Editing a nanobody against a Niveibacterium YbjN domain protein

The site on this YbjN domain-containing protein from Niveibacterium posed a problem of mixed chemistry. Acidic side chains, arginines and a nonpolar stretch of strand lay close together, so a binder had to accommodate both signs of charge while covering a greasy surface. All structures and binding effects described here were predicted by computation, not measured in a laboratory.

Target sequence: MMSTGYFAREAVTRDTLYEVLDAALMEVEVDGDGDVLVREGIVCYVLLPEPEHDRITLAAQYSFMDDVPHLARLECANRINQEYVLVRAAIDERGKLRFSYHLLLAGGITARQIALSVKRFCAICPQAVAEHAAGLLE

Starting nanobody (VHH) sequence: QVQLQESGGGLVQPGGSLRLSCAASGSISRFFAMGWYRQPPGKQREWVATIIDEGSTFYADSVKGRFAISRDNAKNTVYLQMNDLKPEDTAVYYCNADKFGIHSWGQGTQVTVSS

This is the structural model for those sequences.
Amino acid sequence: MMSTGYFAREAVTRDTLYEVLDAALMEVEVDGDGDVLVREGIVCYVLLPEPEHDRITLAAQYSFMDDVPHLARLECANRINQEYVLVRAAIDERGKLRFSYHLLLAGGITARQIALSVKRFCAICPQAVAEHAAGLLE
Amino acid sequence: QVQLQESGGGLVQPGGSLRLSCAASGSISRFFAMGWYRQPPGKQREWVATIIDEGSTFYADSVKGRFAISRDNAKNTVYLQMNDLKPEDTAVYYCNADKFGIHSWGQGTQVTVSS
Repeated sequence: MMSTGYFAREAVTRDTLYEVLDAALMEVEVDGDGDVLVREGIVCYVLLPEPEHDRITLAAQYSFMDDVPHLARLECANRINQEYVLVRAAIDERGKLRFSYHLLLAGGITARQIALSVKRFCAICPQAVAEHAAGLLE
Repeated sequence: QVQLQESGGGLVQPGGSLRLSCAASGSISRFFAMGWYRQPPGKQREWVATIIDEGSTFYADSVKGRFAISRDNAKNTVYLQMNDLKPEDTAVYYCNADKFGIHSWGQGTQVTVSS
């Protein structure tokens, strides 16, 4: 029903995420920390932060070429944030371009919402970098 | 999810030294950054030092030249060498690991600098 794909907040686990994404025919893996990721054109982490257990965090990253100045990196992230919804772009402490998106677990979530959100995130990130980071990334 | 355990805190006289250790339950090489924060009595937690995955280090102005952060990936351990300690360095020191903006924290170790 909703029964085949509905999860209350507390029922969402790393195993649940793996099973949902695998059932959606994504190339899903578990890394050495037990975190779930998919290879769907990019590497997208599907994180379940603890102890909060209040959200699923989708995350991806790109590396700039070494000679790209910090200001240009910040401007790239800012332009992405101005033009795209459903992702957040930032420059992390290593100088990499980090994308994130968060799914709230309050009120529950469906398998379909998880899978479609991951697919959409994996499509948006490459599009955003093609538009705003051409020639800047490794 | 990684678990972090700090050790090496204690009571020390001004001008003394301490070395803090942070043992991780898993490989620290997968984290983007690891670092130390501290919470002085009656104050909010504040950043002290960071080491990023390629080895670069960063320090708060208040500790530059006195503190050194390092790591041993084989032992899954991060260190904070604290030299020339001052009473204002008194705090609970917390280890932190960052992956995609998701922070893991230890339980903290007390450092007290008093004569």

Residues were numbered sequentially along each chain, not by an antibody scheme. Each candidate was made from, and compared with, the best design so far, called the working design.

Candidate 1. Ile102Arg replaced a CDR3 residue that rested against the target's Pro49 and Thr57. Predicted binding became far worse. No reliable bound arrangement emerged, so there were no new contacts to read. A long, charged side chain probably suited this largely nonpolar patch poorly.

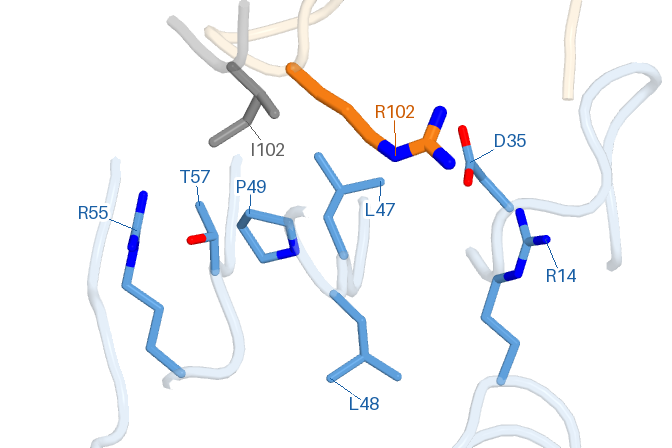
Ile102Arg near the target's Leu47, Pro49 and Thr57, with the old side chain in gray, the new one in orange and target residues in blue. Here and below, any dashes link polar atoms that lie close in one sampled model; the text counts only contacts that most of the models share.

Candidate 2. Ala33Ile enlarged a CDR1 residue that touched the target's Glu93. The predicted outcome was a binder on par with the working design. Ile33 reached the target's Arg94 as well, and the binder's Gln1 gained a backbone hydrogen bond with target Asp33. There seemed to be room for bulk here but little reward for it, and the edit was not kept.

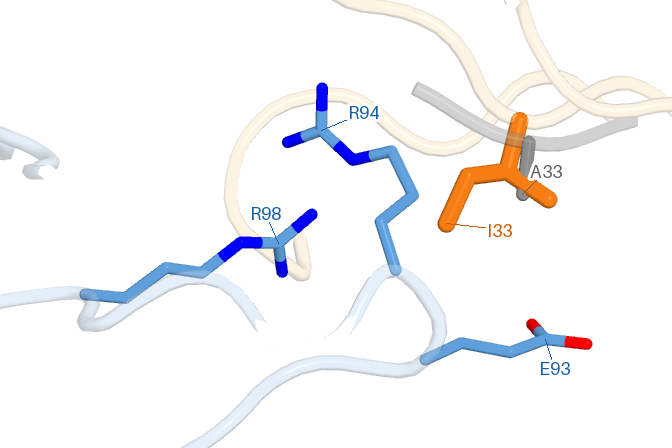
Ala33Ile beside the target's Glu93, Arg94 and Arg98.

Candidate 3. Phe32Glu in CDR1 was paired with Ile52Tyr in CDR2. Both original residues lay against the target's Arg94, and Ile52 also met Glu93. This variant was predicted to bind worse. Glu32 touched Arg94 without forming a salt bridge, while Tyr52 kept its packing and hydrogen-bonded to Glu93. Elsewhere, the binder's Ala33 lost target Glu93 and its Phe100 lost target Leu47. The new hydrogen bond apparently did not offset the disturbed fit, though neither edit could be blamed alone.

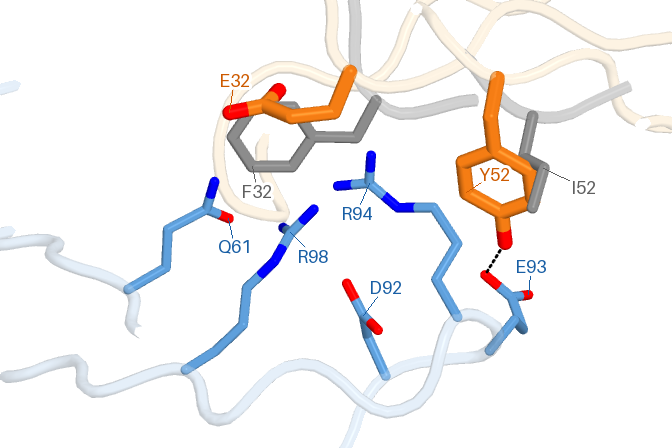
Phe32Glu and Ile52Tyr around the target's Asp92, Glu93 and Arg94.

Candidate 4. Phe100Tyr added a hydroxyl to the CDR3 ring that sat among the target's Tyr45, Leu47, Ala59, Ala60, Gln61 and Arg98. Its binding was computed to be weaker than that of the working design. Tyr100 lost Leu47 and Arg98 and made no hydrogen bond to the target. The binder's Ile102 picked up Leu47, but its Ala33 left target Glu93. In this setting, the hydroxyl may have shifted the ring without earning a polar partner.

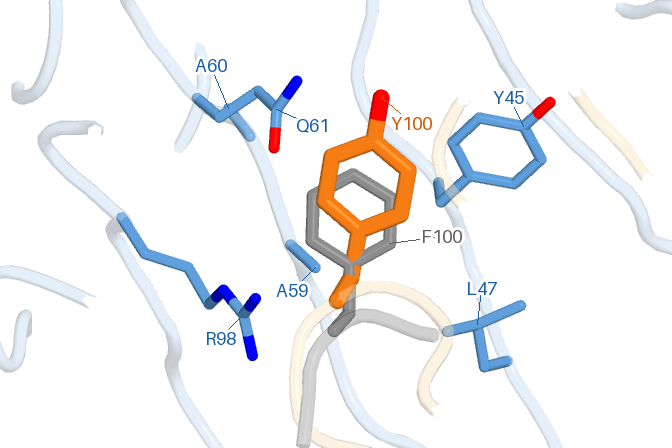
Phe100Tyr among the target's Tyr45, Leu47, Ala59, Gln61 and Arg98.

Candidate 5. Ile52Pro and Ile102Leu changed the binder's contacts with the target's Glu93 and Arg94, and with Pro49 and Thr57, respectively. In the modelled complex, the pair reduced affinity. Pro52 retained only Arg94, Leu102 traded Thr57 for Leu47, and the binder's Arg30 stopped packing against target Asp33. Thinner coverage of the Glu93 loop was a plausible cost, but the two edits were not separated.

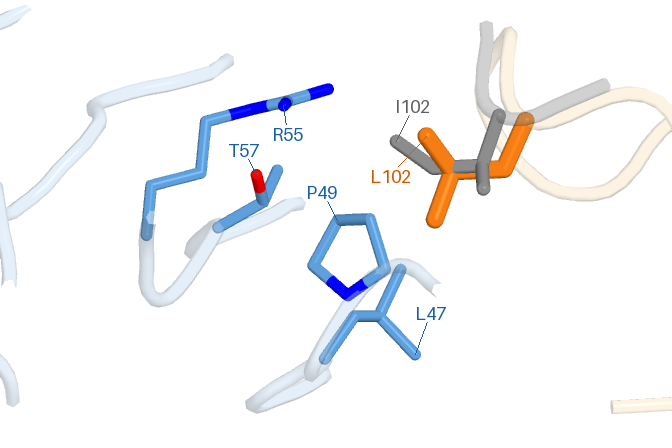
Ile102Leu beside the target's Leu47, Pro49 and Thr57.

Candidate 6. Lys99Asn removed a CDR3 charge that formed salt bridges with the target's Asp31, Asp33 and Asp35, on a side chain that also lay against Tyr45. Predicted binding fell sharply. The model could not place the binder with confidence. Short, neutral asparagine presumably lacked both the reach and the charge to engage the aspartate cluster.

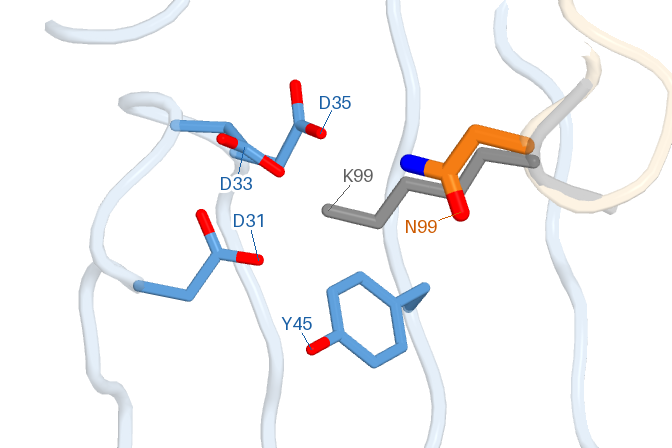
Lys99Asn, laid onto the earlier design's pose, with the target's Asp31, Asp33, Asp35 and Tyr45.

Candidate 7. Phe32Trp and Asp53Gln altered two partners of the target's Arg94: a CDR1 ring that leaned on it and a CDR2 carboxylate that formed a salt bridge with it. The computed outcome was a binder likely looser than the working design. Trp32 spread across the target's Gln61, Asp92, Arg94 and Arg98 and hydrogen-bonded to Gln61. Gln53 made only a hydrogen bond to Arg94, and the binder's Ala33 lost target Glu93. The missing charge pair may have outweighed the broader contact, although the larger ring could itself have been a burden.

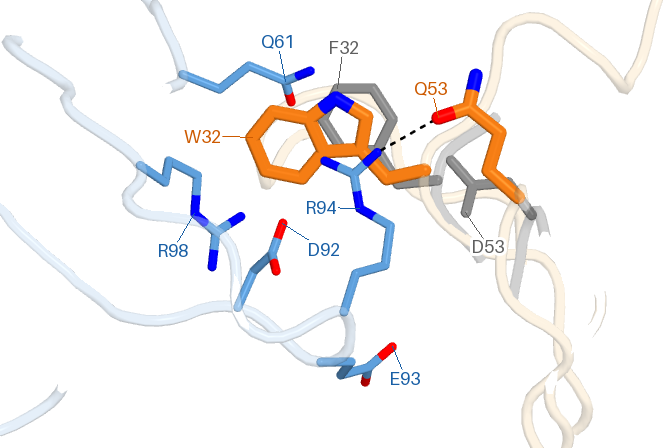
Phe32Trp and Asp53Gln near the target's Gln61, Asp92, Arg94 and Arg98.

Candidate 8. Lys99Arg and Phe100Val changed neighbouring CDR3 residues, one paired with the target's three aspartates and the other seated on the strand surface around Ala59. This variant was expected to bind far worse. It had no dependable position on the target. Arginine preserved the charge, whereas valine removed most of a broad nonpolar contact, which made the lost ring the likelier cause, though this pair alone could not establish that.

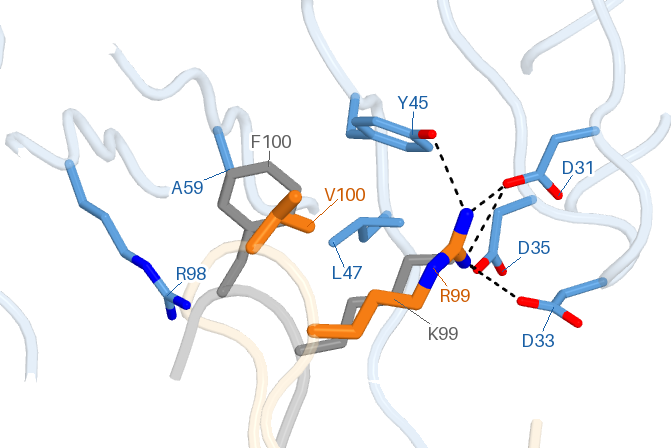
Lys99Arg and Phe100Val with the target's Asp31, Asp33, Asp35, Tyr45 and Leu47.

Candidate 9. Phe32Tyr and Phe100Val altered the ring against the target's Arg94 and the ring spanning its Tyr45, Leu47 and Ala59. Binding was computed to be much weaker than that of the working design. Again no trustworthy complex formed. Valine at binder position 100 was common to this candidate and the previous one, strengthening the inference that it was too small for that surface.

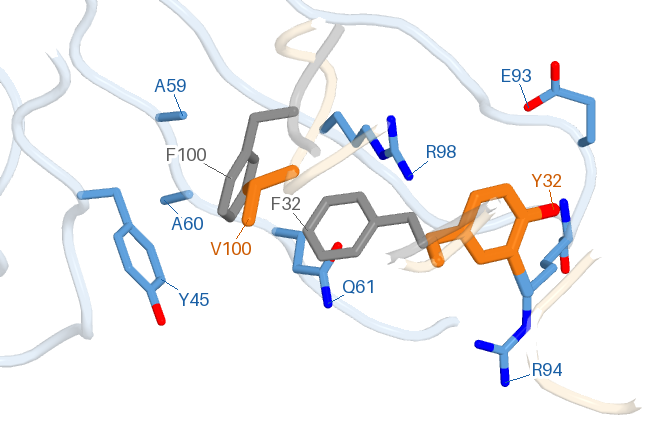
Phe32Tyr and Phe100Val with the target's Tyr45, Ala59, Gln61, Arg94 and Arg98.

Candidate 10. Phe32Lys and Ile52Lys put positive charges where nonpolar side chains had met the target's Arg94 and, for Ile52, Glu93. Together they caused a large drop in predicted affinity. The binding geometry was left unresolved. Although Glu93 offered a possible partner, the lysines may have been repelled by the target's Arg94 and Arg98 while also giving up nonpolar packing.

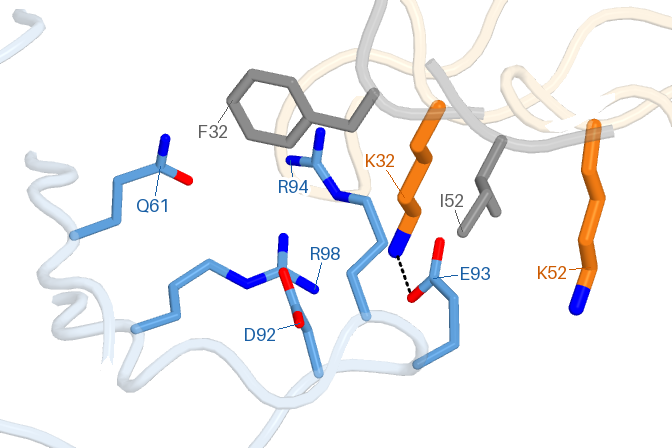
Phe32Lys and Ile52Lys near the target's Glu93, Arg94 and Arg98.

Candidate 11. Phe32Pro replaced the ring on the target's Arg94, and Ile102Tyr replaced the side chain on its Pro49 and Thr57. Predicted binding got worse. Pro32 still touched Arg94. Tyr102 kept Pro49, lost Thr57, and hydrogen-bonded to the target's Arg14 and the backbone of Glu50. The binder's Gln1 lost its own bond to that backbone, and its Phe100 lost target Leu47 and Ala60. The added polar contacts seemed to come at the expense of CDR3 packing, with either edit possibly responsible.

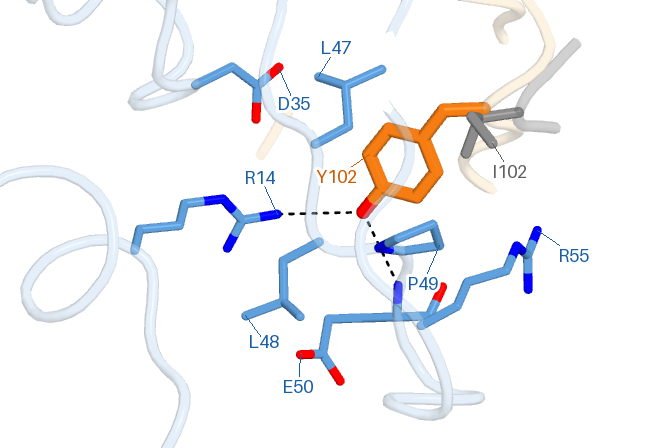
Ile102Tyr near the target's Arg14, Pro49 and Glu50.

Candidate 12. Arg30Tyr and Phe32His both lay in CDR1. Arg30 had rested on the target's Gly32 and formed a salt bridge with its Asp33, while Phe32 had leaned on Arg94. The predicted outcome was a tighter binder, which became the working design. Tyr30 covered the target's Asp31, Gly32 and Asp33 and hydrogen-bonded to the Gly32 backbone. His32 stayed against Arg94 and hydrogen-bonded to both it and Arg98. The binder's Ile102 gained target Leu47, while its Gln1 lost the bond to the target's Glu50 backbone. Rings that could both pack and hydrogen-bond plausibly suited these polar surfaces, but the credit belonged to the pair.

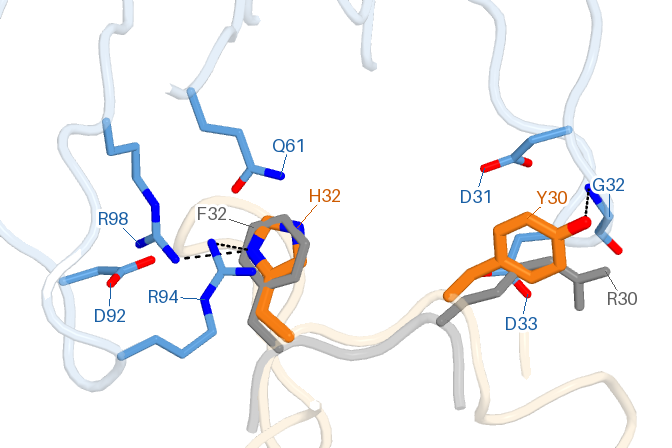
Arg30Tyr and Phe32His with the target's Asp31, Gly32, Asp33, Arg94 and Arg98.

Candidate 13. Ala33Gly removed the methyl group that touched the target's Glu93, and Phe100Tyr modified the ring on the strand surface around its Ala59. This variant was predicted to bind about the same as the working design. Gly33 made no lasting contact, but Tyr100 retained all of phenylalanine's partners, and the backbone of the binder's Ser27 gained a hydrogen bond to target Asp33. Set against candidate 4, this suggested that tolerance of the hydroxyl depended on the surrounding CDR1 residues. Neither edit was kept.

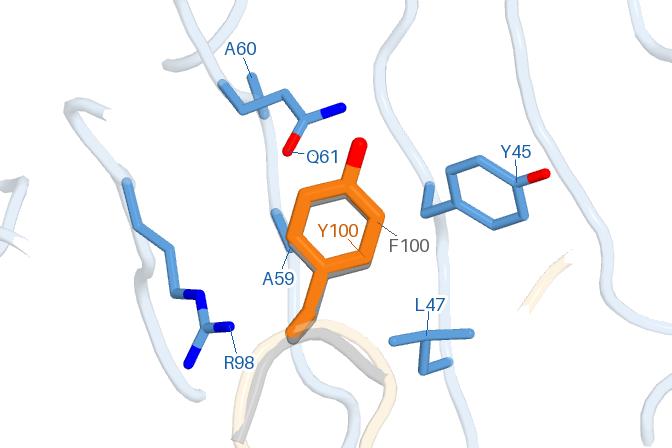
Phe100Tyr against the target's Tyr45, Leu47, Ala59, Ala60, Gln61 and Arg98.

Candidate 14. Lys99Arg, now on its own, replaced the lysine that bridged the target's Asp31, Asp33 and Asp35 and touched Tyr45. Binding was computed to be stronger, and the edit was carried into the working design. Arg99 formed a salt bridge with Asp35 alone. The binder's Tyr30 left target Asp31 and Gly32 to pack against and hydrogen-bond to Asp35, and its Ile52 made contact with target Glu93. Arginine and tyrosine converging on one carboxylate may have given a better fit, although the contacts did not fully explain the gain. The result also pointed further toward valine as the problem in candidate 8.

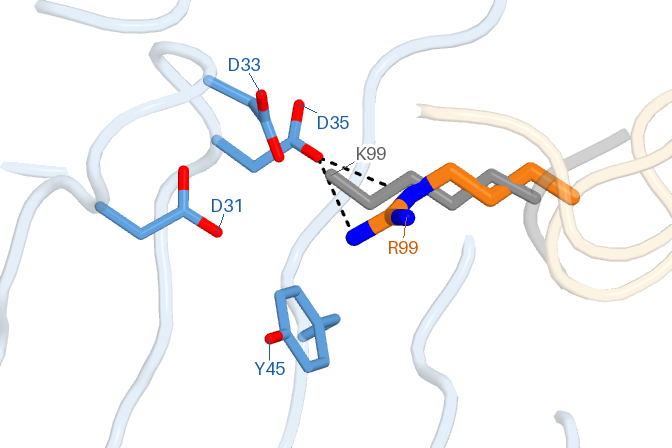
Lys99Arg facing the target's Asp31, Asp33, Asp35 and Tyr45.

Candidate 15. Asp98Asn and Arg99Thr neutralized two CDR3 charges. The binder's Asp98 had paired with the target's Arg98 while lying against the like-charged Glu93, and its Arg99 had paired with target Asp35. The modelled complex suffered a large loss of affinity. No convincing docked arrangement remained. Any relief of repulsion from Glu93 was probably small beside the removal of two salt bridges.

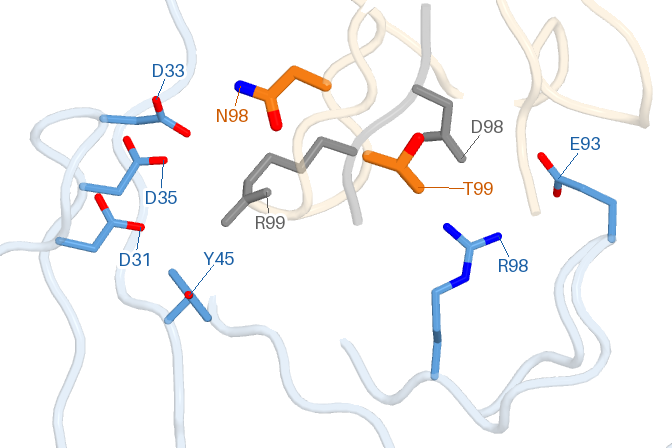
Asp98Asn and Arg99Thr with the target's Asp35, Glu93 and Arg98.

Candidate 16. Asp98Pro and Ile102Phe replaced the binder's salt-bridge partner for target Arg98 and its contact with target Leu47, Pro49 and Thr57. Predicted binding became much worse. The binder's placement was too uncertain to assign contacts. Proline removed a charge and may have distorted CDR3, while phenylalanine may have crowded its patch, and the two effects could not be told apart.

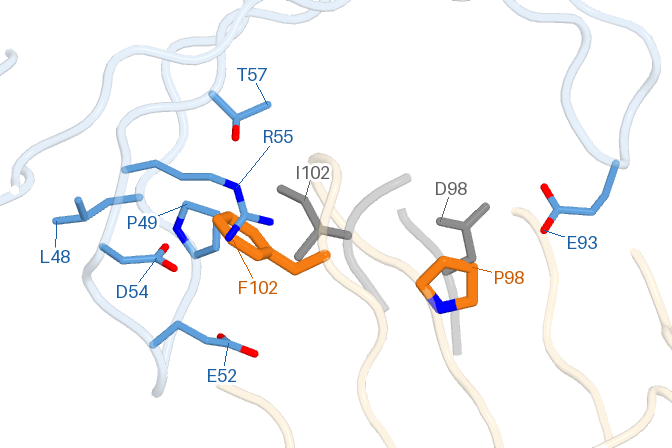
Asp98Pro and Ile102Phe, laid onto the earlier design's pose, with the target's Pro49, Thr57 and Glu93.

The best design overall was candidate 14, carrying Arg30Tyr, Phe32His and Lys99Arg. It was predicted to bind far better than the starting nanobody, with a confidently modelled interface.

Final sequence: QVQLQESGGGLVQPGGSLRLSCAASGSISYFHAMGWYRQPPGKQREWVATIIDEGSTFYADSVKGRFAISRDNAKNTVYLQMNDLKPEDTAVYYCNADRFGIHSWGQGTQVTVSS

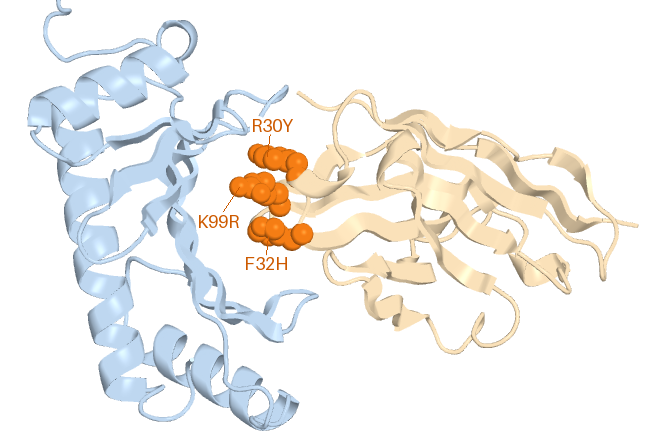
The final complex, with the target in pale blue, the binder in pale orange and side chains that differ from the start as orange spheres.

The predictions favored a CDR3 that matched the target's charges on either side of a nonpolar contact. Binder position 99 called for a long cation facing the aspartate cluster, with arginine preferred in the presence of Tyr30. Position 100 called for an aromatic ring over the target's Tyr45, Leu47 and Ala59, most dependably phenylalanine. Isoleucine at 102 was never bettered on the patch around target Pro49. Aspartates at binder positions 53 and 98 paired with the target's Arg94 and Arg98, and both appeared worth keeping, though neither was changed alone.

Around that core, the predictions favored Tyr30 and His32 together as rings able to hydrogen-bond, with isoleucine retained at 52 and some latitude at 33. They disfavored short neutral residues at 99, valine at 100, arginine at 102 and a pair of lysines beside the target's arginines. Extra contacts were not enough in themselves, since several candidates gained them while losing established packing or a charge pair and were predicted to bind worse.